# Designing a nanobody against a GYD domain-containing protein

The target is a GYD domain-containing protein from a Verrucomicrobiota bacterium.

Target sequence: MPTFIMLTKIAPSFTRELLTVEELGREIGVRVRAHCPSVKWTAHYAILGPYDFMDIFEAKDQAEASEVALITSTVGGATTETWGGLPYEKFVEVAKDAAKP

Starting nanobody, numbered sequentially along the chain: QVQLVESGGGLVQAGGSLRLSCAASGSISSNYLRGWYRQAPGKQRELVAVISDSGASAYADSVEGRSTISSDNAKNTVYLQLSSLKPEDTAVYYCNAQPALGFGGFDNNDYWGQGTQVTVSS

Here is the predicted structure of the unmutated complex.
């Protein structure tokens, strides 16, 4: 399955409502499991910089990955940026093929 | 080091009901989701229902309206009530506990039960 990297920025209003990131994670997790059945969550980090969290997951296709991003945005009032990822070994295979005459 | 043990499976006629139980032998973080999955022969394991520590729940489309997931935190046990059972519901049912998207801690272990057989006769 294709790999996706999602960066999440929590809305400023989130802290005023005294919501916890744990509650956000539980709500997102419940909805992703029900609506995005192919998703396999492989990494989750709180990160330094302009975004608050980075997640790596596998999904069936771009539509399923988009639904993960929409759930995340809806639940947390968050903004997300999602990248397609290609494992390095797969990238090397593609690069070798592209080099062929 | 958590063990999950399912009970309540068995043979039931179509239209009938069952209540599955999943007891945990150790402490599970509140950042874990508890869930039920099922696997029919020759098919991939699929979600049936999932519940959070706060009681938020969701269901697969195939069982929505015919199932209820609930928890008894004092007994460290999660239940799945299945009703209006169909032959298509025949499967091994597994309970699990897995981190909700990882917002809670360093422990990302998944825990699975051994499975309990549910057979629905026509």
């Amino acid at each position: 399955m294709p790999t996706f990297i999602m960066l999440t920025k929590i809305a400023p209003s989130f802290t005023r409502e005294l919501l916890t990131v744990e509650e956000l994670g539980r709500e997102i997790g419940v909805r992703v499991r029900a609506h995005c059945p192919s998703v396999k969550w492989t990494a989750h980090y709180a990160i330094l910089g302009p975004y608050d969290f980075m997640d790596i997951f596998e999904a069936k296709d771009q539509a399923e990955a988009s639904e993960v991003a929409l759930i995340t945005s809806t639940v947390g009032g968050a903004t997300t940026e999602t990248w397609g990822g290609l494992p390095y070994e797969k990238f090397v295979e593609v690069a070798k093929d592209a080099a062929k005459p | 080091q958590v063990q999950l043990v399912e009970s309540g499976g068995g043979l039931v006629q179509a239209g009938g009901s069952l209540r599955l139980s999943c007891a945990a032998s150790g402490s599970i973080s509140s950042n874990y989701l508890r869930g039920w999955y099922r696997q029919a022969p020759g098919k991939q394991r699929e979600l049936v229902a999932v519940i959070s520590d706060s009681g938020a729940s969701a269901y697969a489309d195939s069982v929505e309206g015919r199932s209820t997931i609930s928890s008894d935190n004092a007994k460290n046990t999660v239940y799945l009530q299945l009703s209006s059972l169909k032959p298509e519901d025949t499967a091994v049912y597994y309970c699990n506990a897995q981190p909700a998207l990882g917002f809670g801690g360093f422990d990302n272990n998944d825990y699975w039960g051994q499975g309990t057989q549910v057979t629905v006769s026509s």

Every structure and binding effect described here is a computational prediction, not a measurement.

## The binder's loops and the target helix

Does the starting binder, our first template, hold the target more tightly or more loosely with Ser54 to Pro, Ala100 to Arg and Gly104 to Arg?

Neither: predicted binding is about the same, so the template stays. Arg100 forms a salt bridge with target Glu22 but also brings positive charge close to target Arg26, and the effects may cancel. Pro54 rests against Arg26, while Arg104 only grazes target Thr42.

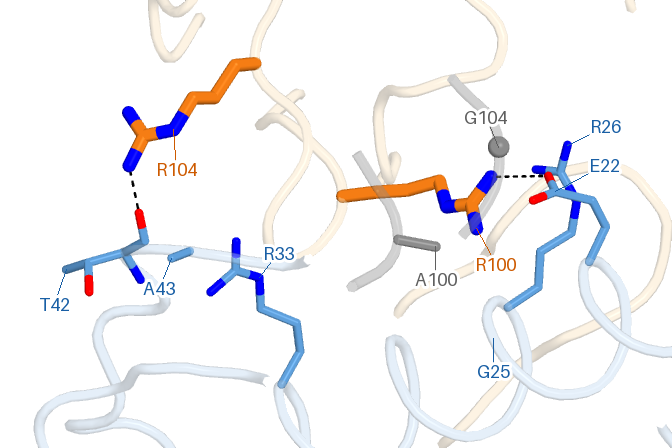
Ala100 to Arg and Gly104 to Arg, with old side chains gray, new ones orange, and target residues including Glu22, Arg26 and Thr42 blue. In every panel, a dashed line is a polar contact in that particular model; the text counts only contacts that most of the models share.

Do Pro99 to Phe and Leu101 to Gly help or hurt binding?

They are predicted to hurt. Position 99 loses its backbone hydrogen bond to target Arg33, and glycine has no side chain to replace leucine's packing against target Gly29 and Trp41. Either loss could outweigh a new salt bridge from binder Asp53 to target Arg26.

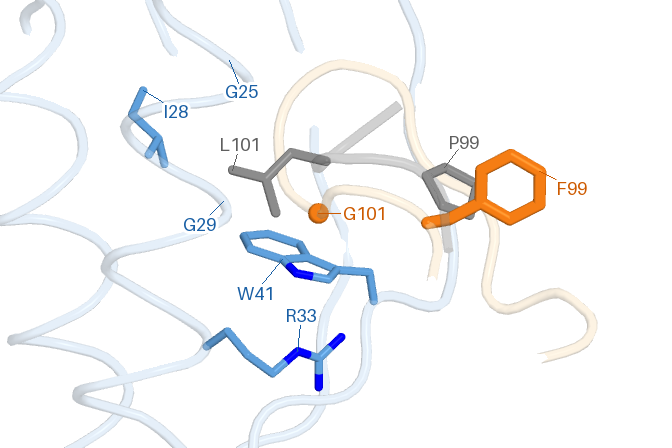
Leu101 to Gly and Pro99 to Phe near target Gly29, Arg33 and Trp41.

What do Ser30 to Gln, Val50 to Tyr and Ala56 to Phe do to complex formation?

It is predicted to be strongly disfavoured, with no reliable bound structure. In the template, Val50 sits against target Val30, with Ala56 nearby. Aromatic rings might crowd this patch, but there are no dependable new contacts to confirm it.

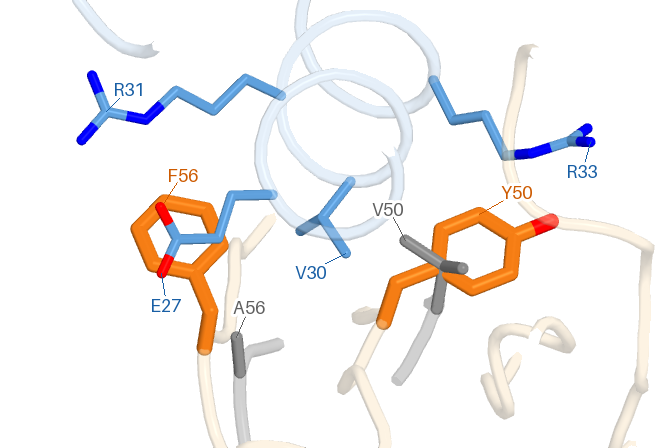
Ala56 to Phe and Val50 to Tyr near target Glu27, Val30 and Arg33.

Are Asn31 to Leu, Tyr59 to Asn and Leu101 to Val a gain, a loss or a wash?

A predicted loss. Leucine cannot reproduce Asn31's hydrogen bonds to target Glu22 and Arg26, and the shorter Val101 makes no lasting contact. Position 59 stays peripheral. The binder also shifts, losing the hydrogen bond from its Pro99 backbone to target Arg33.

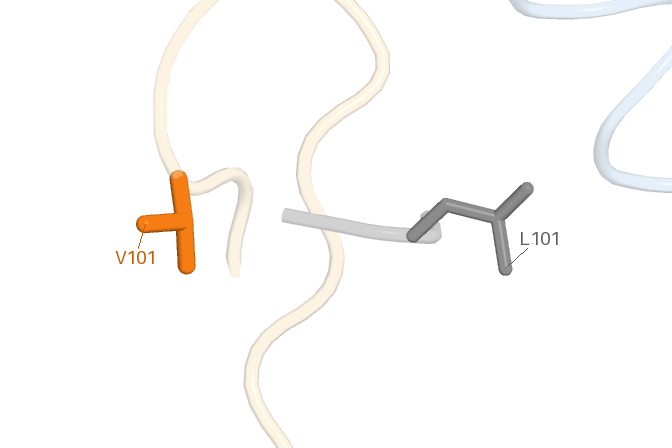
Leu101 to Val, with the old binder laid onto the new pose and no target residue close enough to draw.

How do Asn31 to Arg, Asp53 to Ser and Gln98 to Val alter recognition of the target?

Predicted recognition worsens. Arg31 trades hydrogen bonds to target Glu22 and Arg26 for a salt bridge with Glu22. Val98 still lies against target Arg33 but loses glutamine's hydrogen bond, and Ser53 removes a negative charge near Arg26. Together, these polar losses may outweigh the bridge.

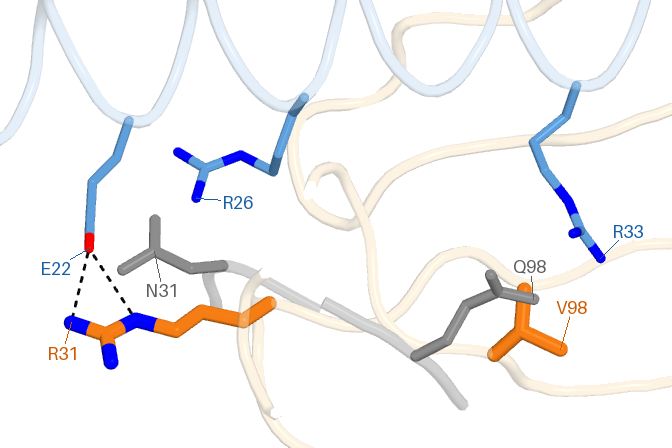
Asn31 to Arg and Gln98 to Val near target Glu22, Arg26 and Arg33.

## CDR3 at the target strand, CDR1 and CDR2 at the helix

Is binding tighter or looser with Phe103 to Asn and Phe106 to Tyr?

Tighter in the prediction, and this variant becomes the template. Position 103 gives up its packing against target Val21 and Gly25, while binder Gly104 gains a backbone-to-backbone hydrogen bond with target His44. The loop may sit better against that strand. Position 106 has no lasting contact before or after, but neither substitution is tested alone.

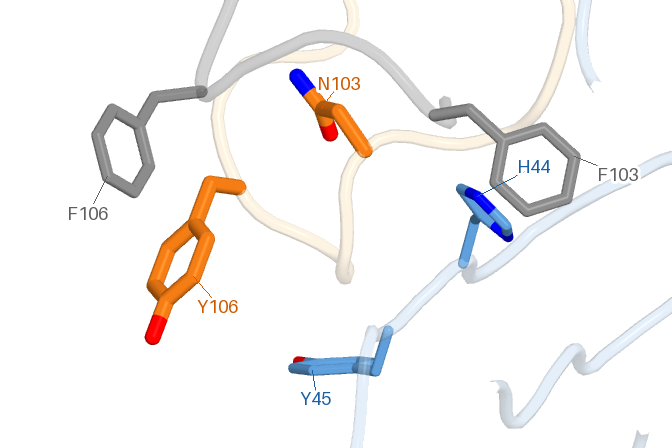
Phe103 to Asn and Phe106 to Tyr with target His44 and Tyr45, the old binder laid onto the new pose.

Do Leu33 to Lys, Ser54 to Glu and Gly102 to Ser help or hurt?

They hurt predicted binding badly, leaving no credible pose. The template's Leu33 nestles against target Arg26, Gly29, Val30 and Arg33. Lysine would put positive charge between those arginines, a plausible cause, though the other substitutions may contribute.

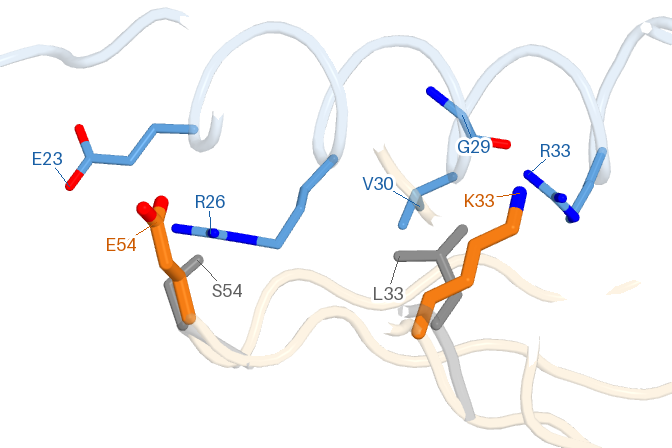
Leu33 to Lys and Ser54 to Glu laid onto the earlier pose, near target Glu23, Arg26, Val30 and Arg33.

How does complex formation respond to Tyr59 to Ser, Leu101 to Ile and Gly102 to Leu?

It is predicted to be much less favourable. Ile101 keeps contact with target His44 but leaves Gly25 and Trp41, and Leu102 takes over at Trp41. Backbone hydrogen bonds from binder Ala100 to target Arg33 and from binder Gly104 to target His44 disappear, suggesting a poorly seated loop.

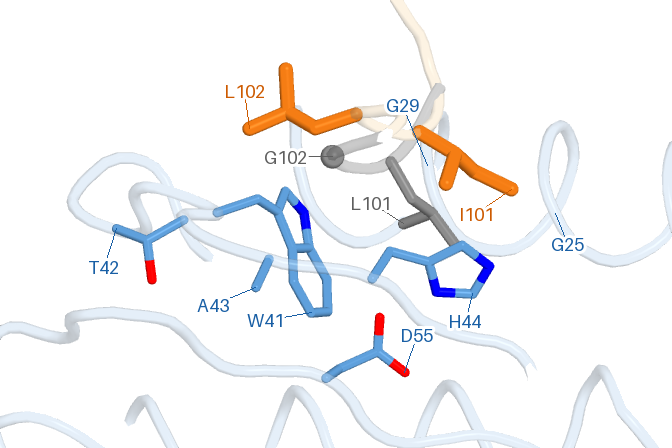
Leu101 to Ile and Gly102 to Leu near target Gly25, Trp41 and His44.

Gain, loss or wash for Ser52 to Asp, Pro99 to Phe and Tyr106 to Trp?

A large predicted loss, with no trustworthy pose to explain it. Aspartate might seem suited to Ser52's place against target Arg26, but charge alone does not ensure a fit. Phe99 is also suspect, having earlier accompanied a lost backbone bond to target Arg33.

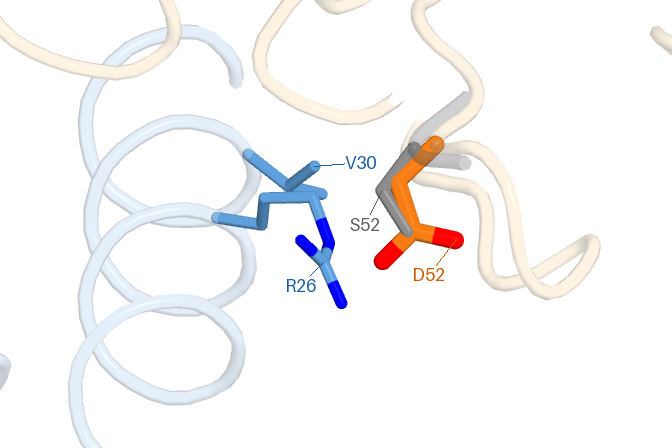
Ser52 to Asp near target Arg26 and Val30.

What happens to recognition with Ala58 to Pro, Ala100 to Gly and Leu101 to Gln?

It is predicted to worsen. Gln101 gains a hydrogen bond to target Asp55, and Pro58 adds contact with target Ala34. However, binder positions 52 and 100 stop packing against target Arg26, and positions 99 and 100 lose their backbone bonds to target Arg33. The new contacts apparently do not compensate.

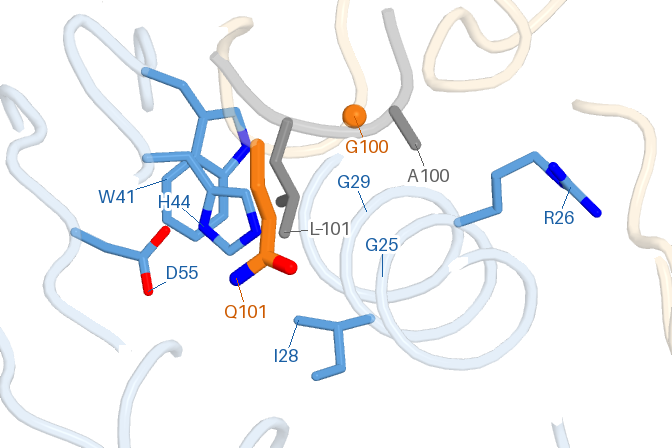
Leu101 to Gln and Ala100 to Gly near target Arg26, Trp41, His44 and Asp55.

## The surface around target Arg26 and Val30

Does the binder hold more tightly or more loosely with Ser52 to Arg and Gly102 to Asn?

Far more loosely, by prediction, and its placement becomes uncertain. Arg52 would put a long, positive side chain against target Arg26. Losing Gly102 may also restrict the loop: serine, leucine and asparagine there all accompany large losses, though always alongside other substitutions.

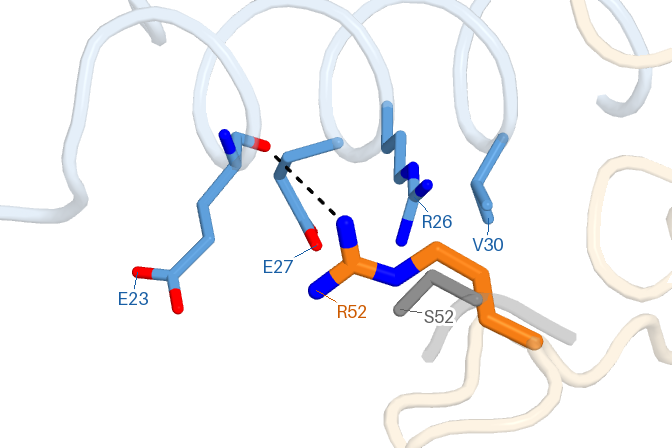
Ser52 to Arg near target Glu23, Arg26, Glu27 and Val30.

Is binding helped or hurt by Ser52 to Thr, Asp53 to Asn and Leu101 to Thr?

It is predicted to be severely hurt, and no convincing complex emerges. Threonine may be too short to replace Leu101 against target Gly25, Trp41 and His44. The other substitutions add a branch and remove a negative charge beside target Arg26, so the cause remains unresolved.

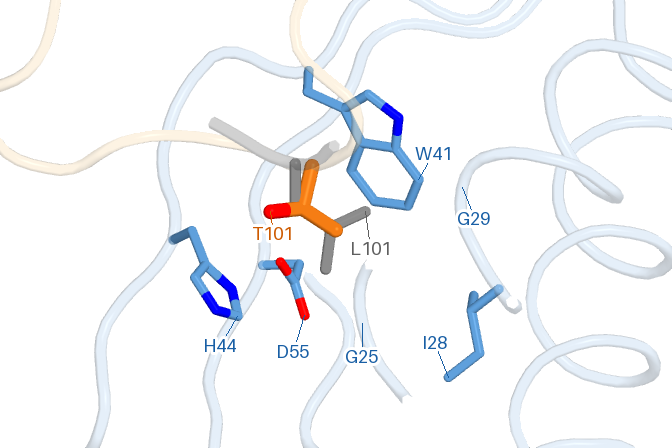
Leu101 to Thr near target Gly25, Trp41 and His44.

Do Ser54 to His, Tyr59 to Ala and Asn108 to Asp favour or disfavour complex formation?

They are predicted to disfavour it. His54 gains packing against target Glu23 and Arg26 and a hydrogen bond to Arg26. Position 59 still only skims target Ala34, and position 108 has no lasting contact either way. These contacts do not explain the decline.

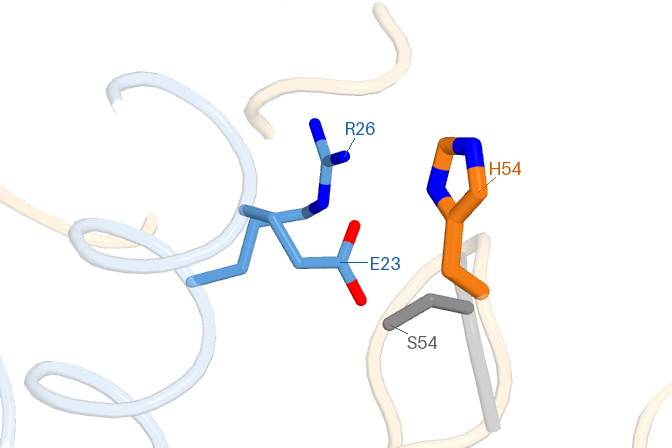
Ser54 to His near target Glu23 and Arg26.

Do Leu33 to Asn, Val50 to Tyr and Ser57 to Gly amount to a gain, a loss or a wash?

A large predicted loss, without a dependable pose. Binder Leu33 and Val50 both cover target Val30 and Arg33 in the template. Making one polar and the other bulky could spoil that fit, consistent with the earlier trial containing Tyr50.

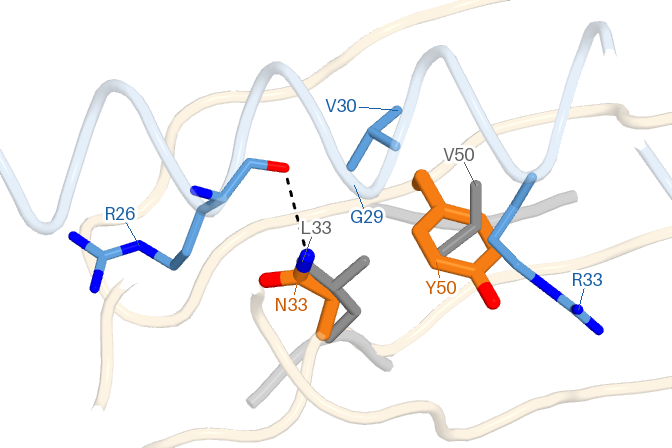
Leu33 to Asn and Val50 to Tyr near target Arg26, Gly29, Val30 and Arg33.

## Across the helix and the neighbouring strands

How is recognition affected by Asn31 to Arg, Ala100 to Met and Gly104 to Val?

Predicted recognition improves greatly, and all three substitutions enter the template. Met100 keeps alanine's contact with target Arg26, whose hydrocarbon stem suits a flexible nonpolar partner, but loses the backbone bond to target Arg33. Val104 exchanges backbone hydrogen bonds for packing against target Ala43 and Tyr45. Position 31 has no lasting contact before or after.

Elsewhere, binder Asp53 gains a salt bridge with Arg26 and binder Ser54 a hydrogen bond to target Glu23, although binder Leu33 and Leu101 lose some packing. The benefit may come from this wider rearrangement.

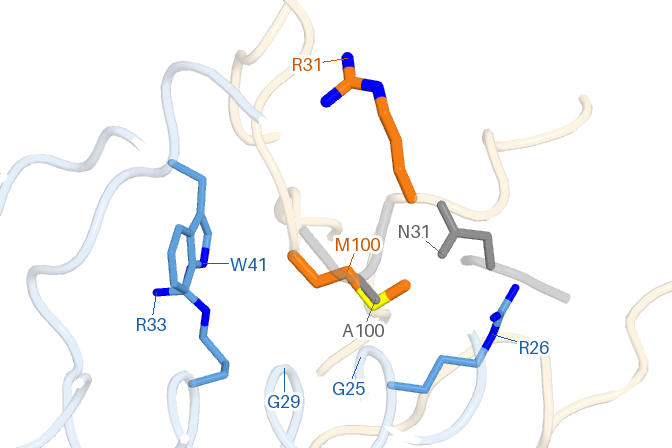
Ala100 to Met and Asn31 to Arg with target Arg26, Gly29, Arg33 and Trp41.

Do Asp53 to Tyr, Ser57 to Ala and Ala58 to Ser tighten or loosen binding?

They are predicted to loosen it. Tyr53 merely brushes target Arg26, where aspartate formed a salt bridge, and binder Ala56 loses its packing against target Arg26 and Val30. Contacts at positions 57 and 58 change little, making the lost bridge the likeliest explanation.

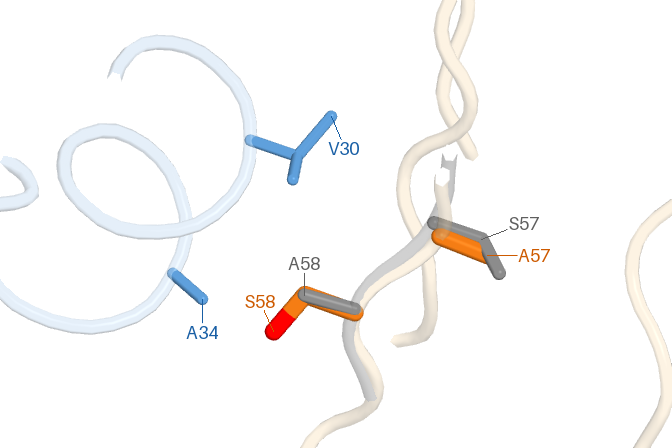
Ala58 to Ser and Ser57 to Ala near target Val30 and Ala34.

Will Gln98 to Val, Pro99 to Lys and Asn103 to Arg help or hurt?

They help predicted binding and are carried into the template. The pose shifts, and Arg103 lies against target Val21 and Phe53, apparently through its length, since it forms no salt bridge. Lys99 makes no lasting contact, and binder Leu33 leaves target Gly29 and Val30.

Val98 again lacks the hydrogen bond to target Arg33, but binder Tyr37 now supplies one. That may help explain why a substitution seen earlier in a losing combination is tolerated here.

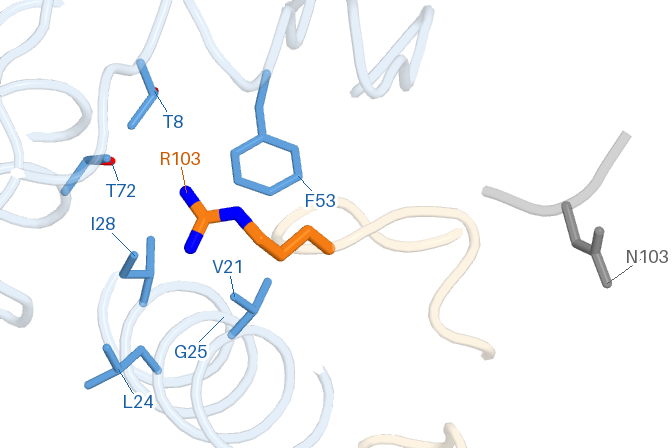
Asn103 to Arg near target Val21, Ile28 and Phe53, with the old binder laid onto the new pose.

What is the effect on complex formation of Ser52 to Thr, Ser57 to Glu and Tyr106 to Trp?

It is predicted to be strongly disfavoured. In this template, Tyr106 sits against target Gly29, Arg33 and Trp41 and hydrogen bonds to the Arg33 backbone. Tryptophan adds contact with target Val32 but loses that bond. Thr52 adds contact with target Val30, which Glu57 only grazes. Binder Asp53, Leu101 and Asn108 all lose packing, so the extra bulk may unsettle the wider interface.

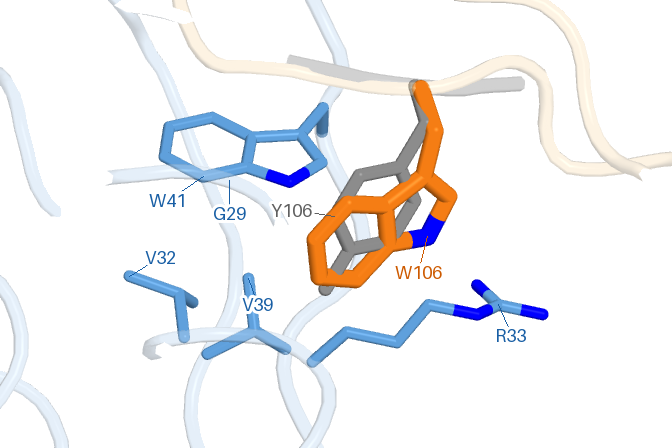
Tyr106 to Trp near target Gly29, Val32, Arg33 and Trp41.

Are Arg31 to Tyr and Ser57 to Trp a gain, a loss or a wash?

A predicted loss. Arg31 now forms a salt bridge with target Glu22, despite lying near the like-charged target Arg26. Tyrosine removes both interactions, and the bridge may matter more. Trp57 scarcely reaches target Val30, offering little in return.

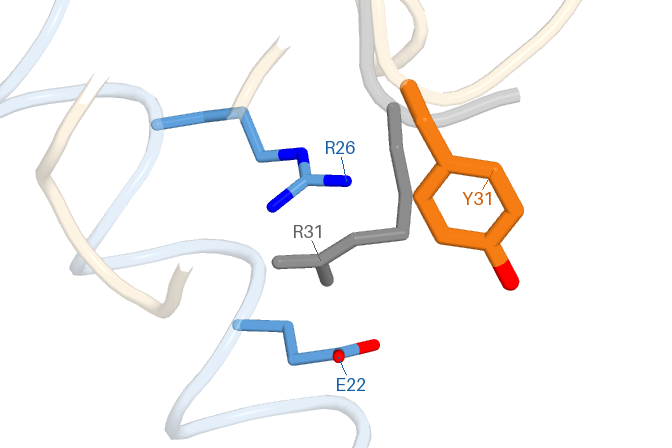
Arg31 to Tyr near target Glu22 and Arg26.

## The whole interface

The best design carries Asn31 to Arg, Gln98 to Val, Pro99 to Lys, Ala100 to Met, Phe103 to Arg, Gly104 to Val and Phe106 to Tyr. Its predicted binding is far better than the starting binder's, and its interface is modelled with confidence.

Final sequence: QVQLVESGGGLVQAGGSLRLSCAASGSISSRYLRGWYRQAPGKQRELVAVISDSGASAYADSVEGRSTISSDNAKNTVYLQLSSLKPEDTAVYYCNAVKMLGRVGYDNNDYWGQGTQVTVSS

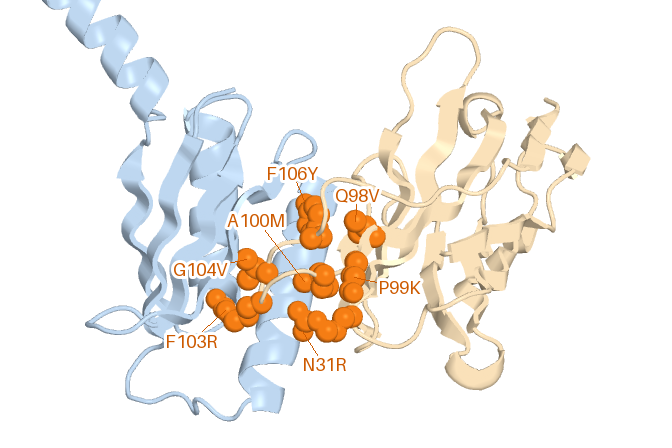
The final complex, with the target pale blue, the binder pale orange and side chains that differ from the start as orange spheres.

The predictions favour a binder that covers the target helix and reaches the neighbouring strands, although grouped substitutions leave each residue's contribution uncertain. On the helix, they favour complementary charges: binder Arg31 for target Glu22, Asp53 for target Arg26 and Asp110 for target Arg33. The target's arginines also take nonpolar packing from binder Met100 and Val98, while binder Tyr37 and Asn96 hydrogen bond to Arg33. Compact nonpolar side chains at binder positions 50 and 58 suit target Val30.

Toward the strands, the favoured CDR3 places Leu101 on target His44, a long side chain at 103 on target Val21 and Phe53, and Val104 on target Ile28 and Trp41. Binder Tyr106 and Asn108 combine packing with hydrogen bonds to the target backbone.

The predictions disfavour combinations that give the binder a polar residue at 33, tyrosine at 50 or tryptophan at 106, and those that replace its Ser52, Asp53, Leu101 or Gly102.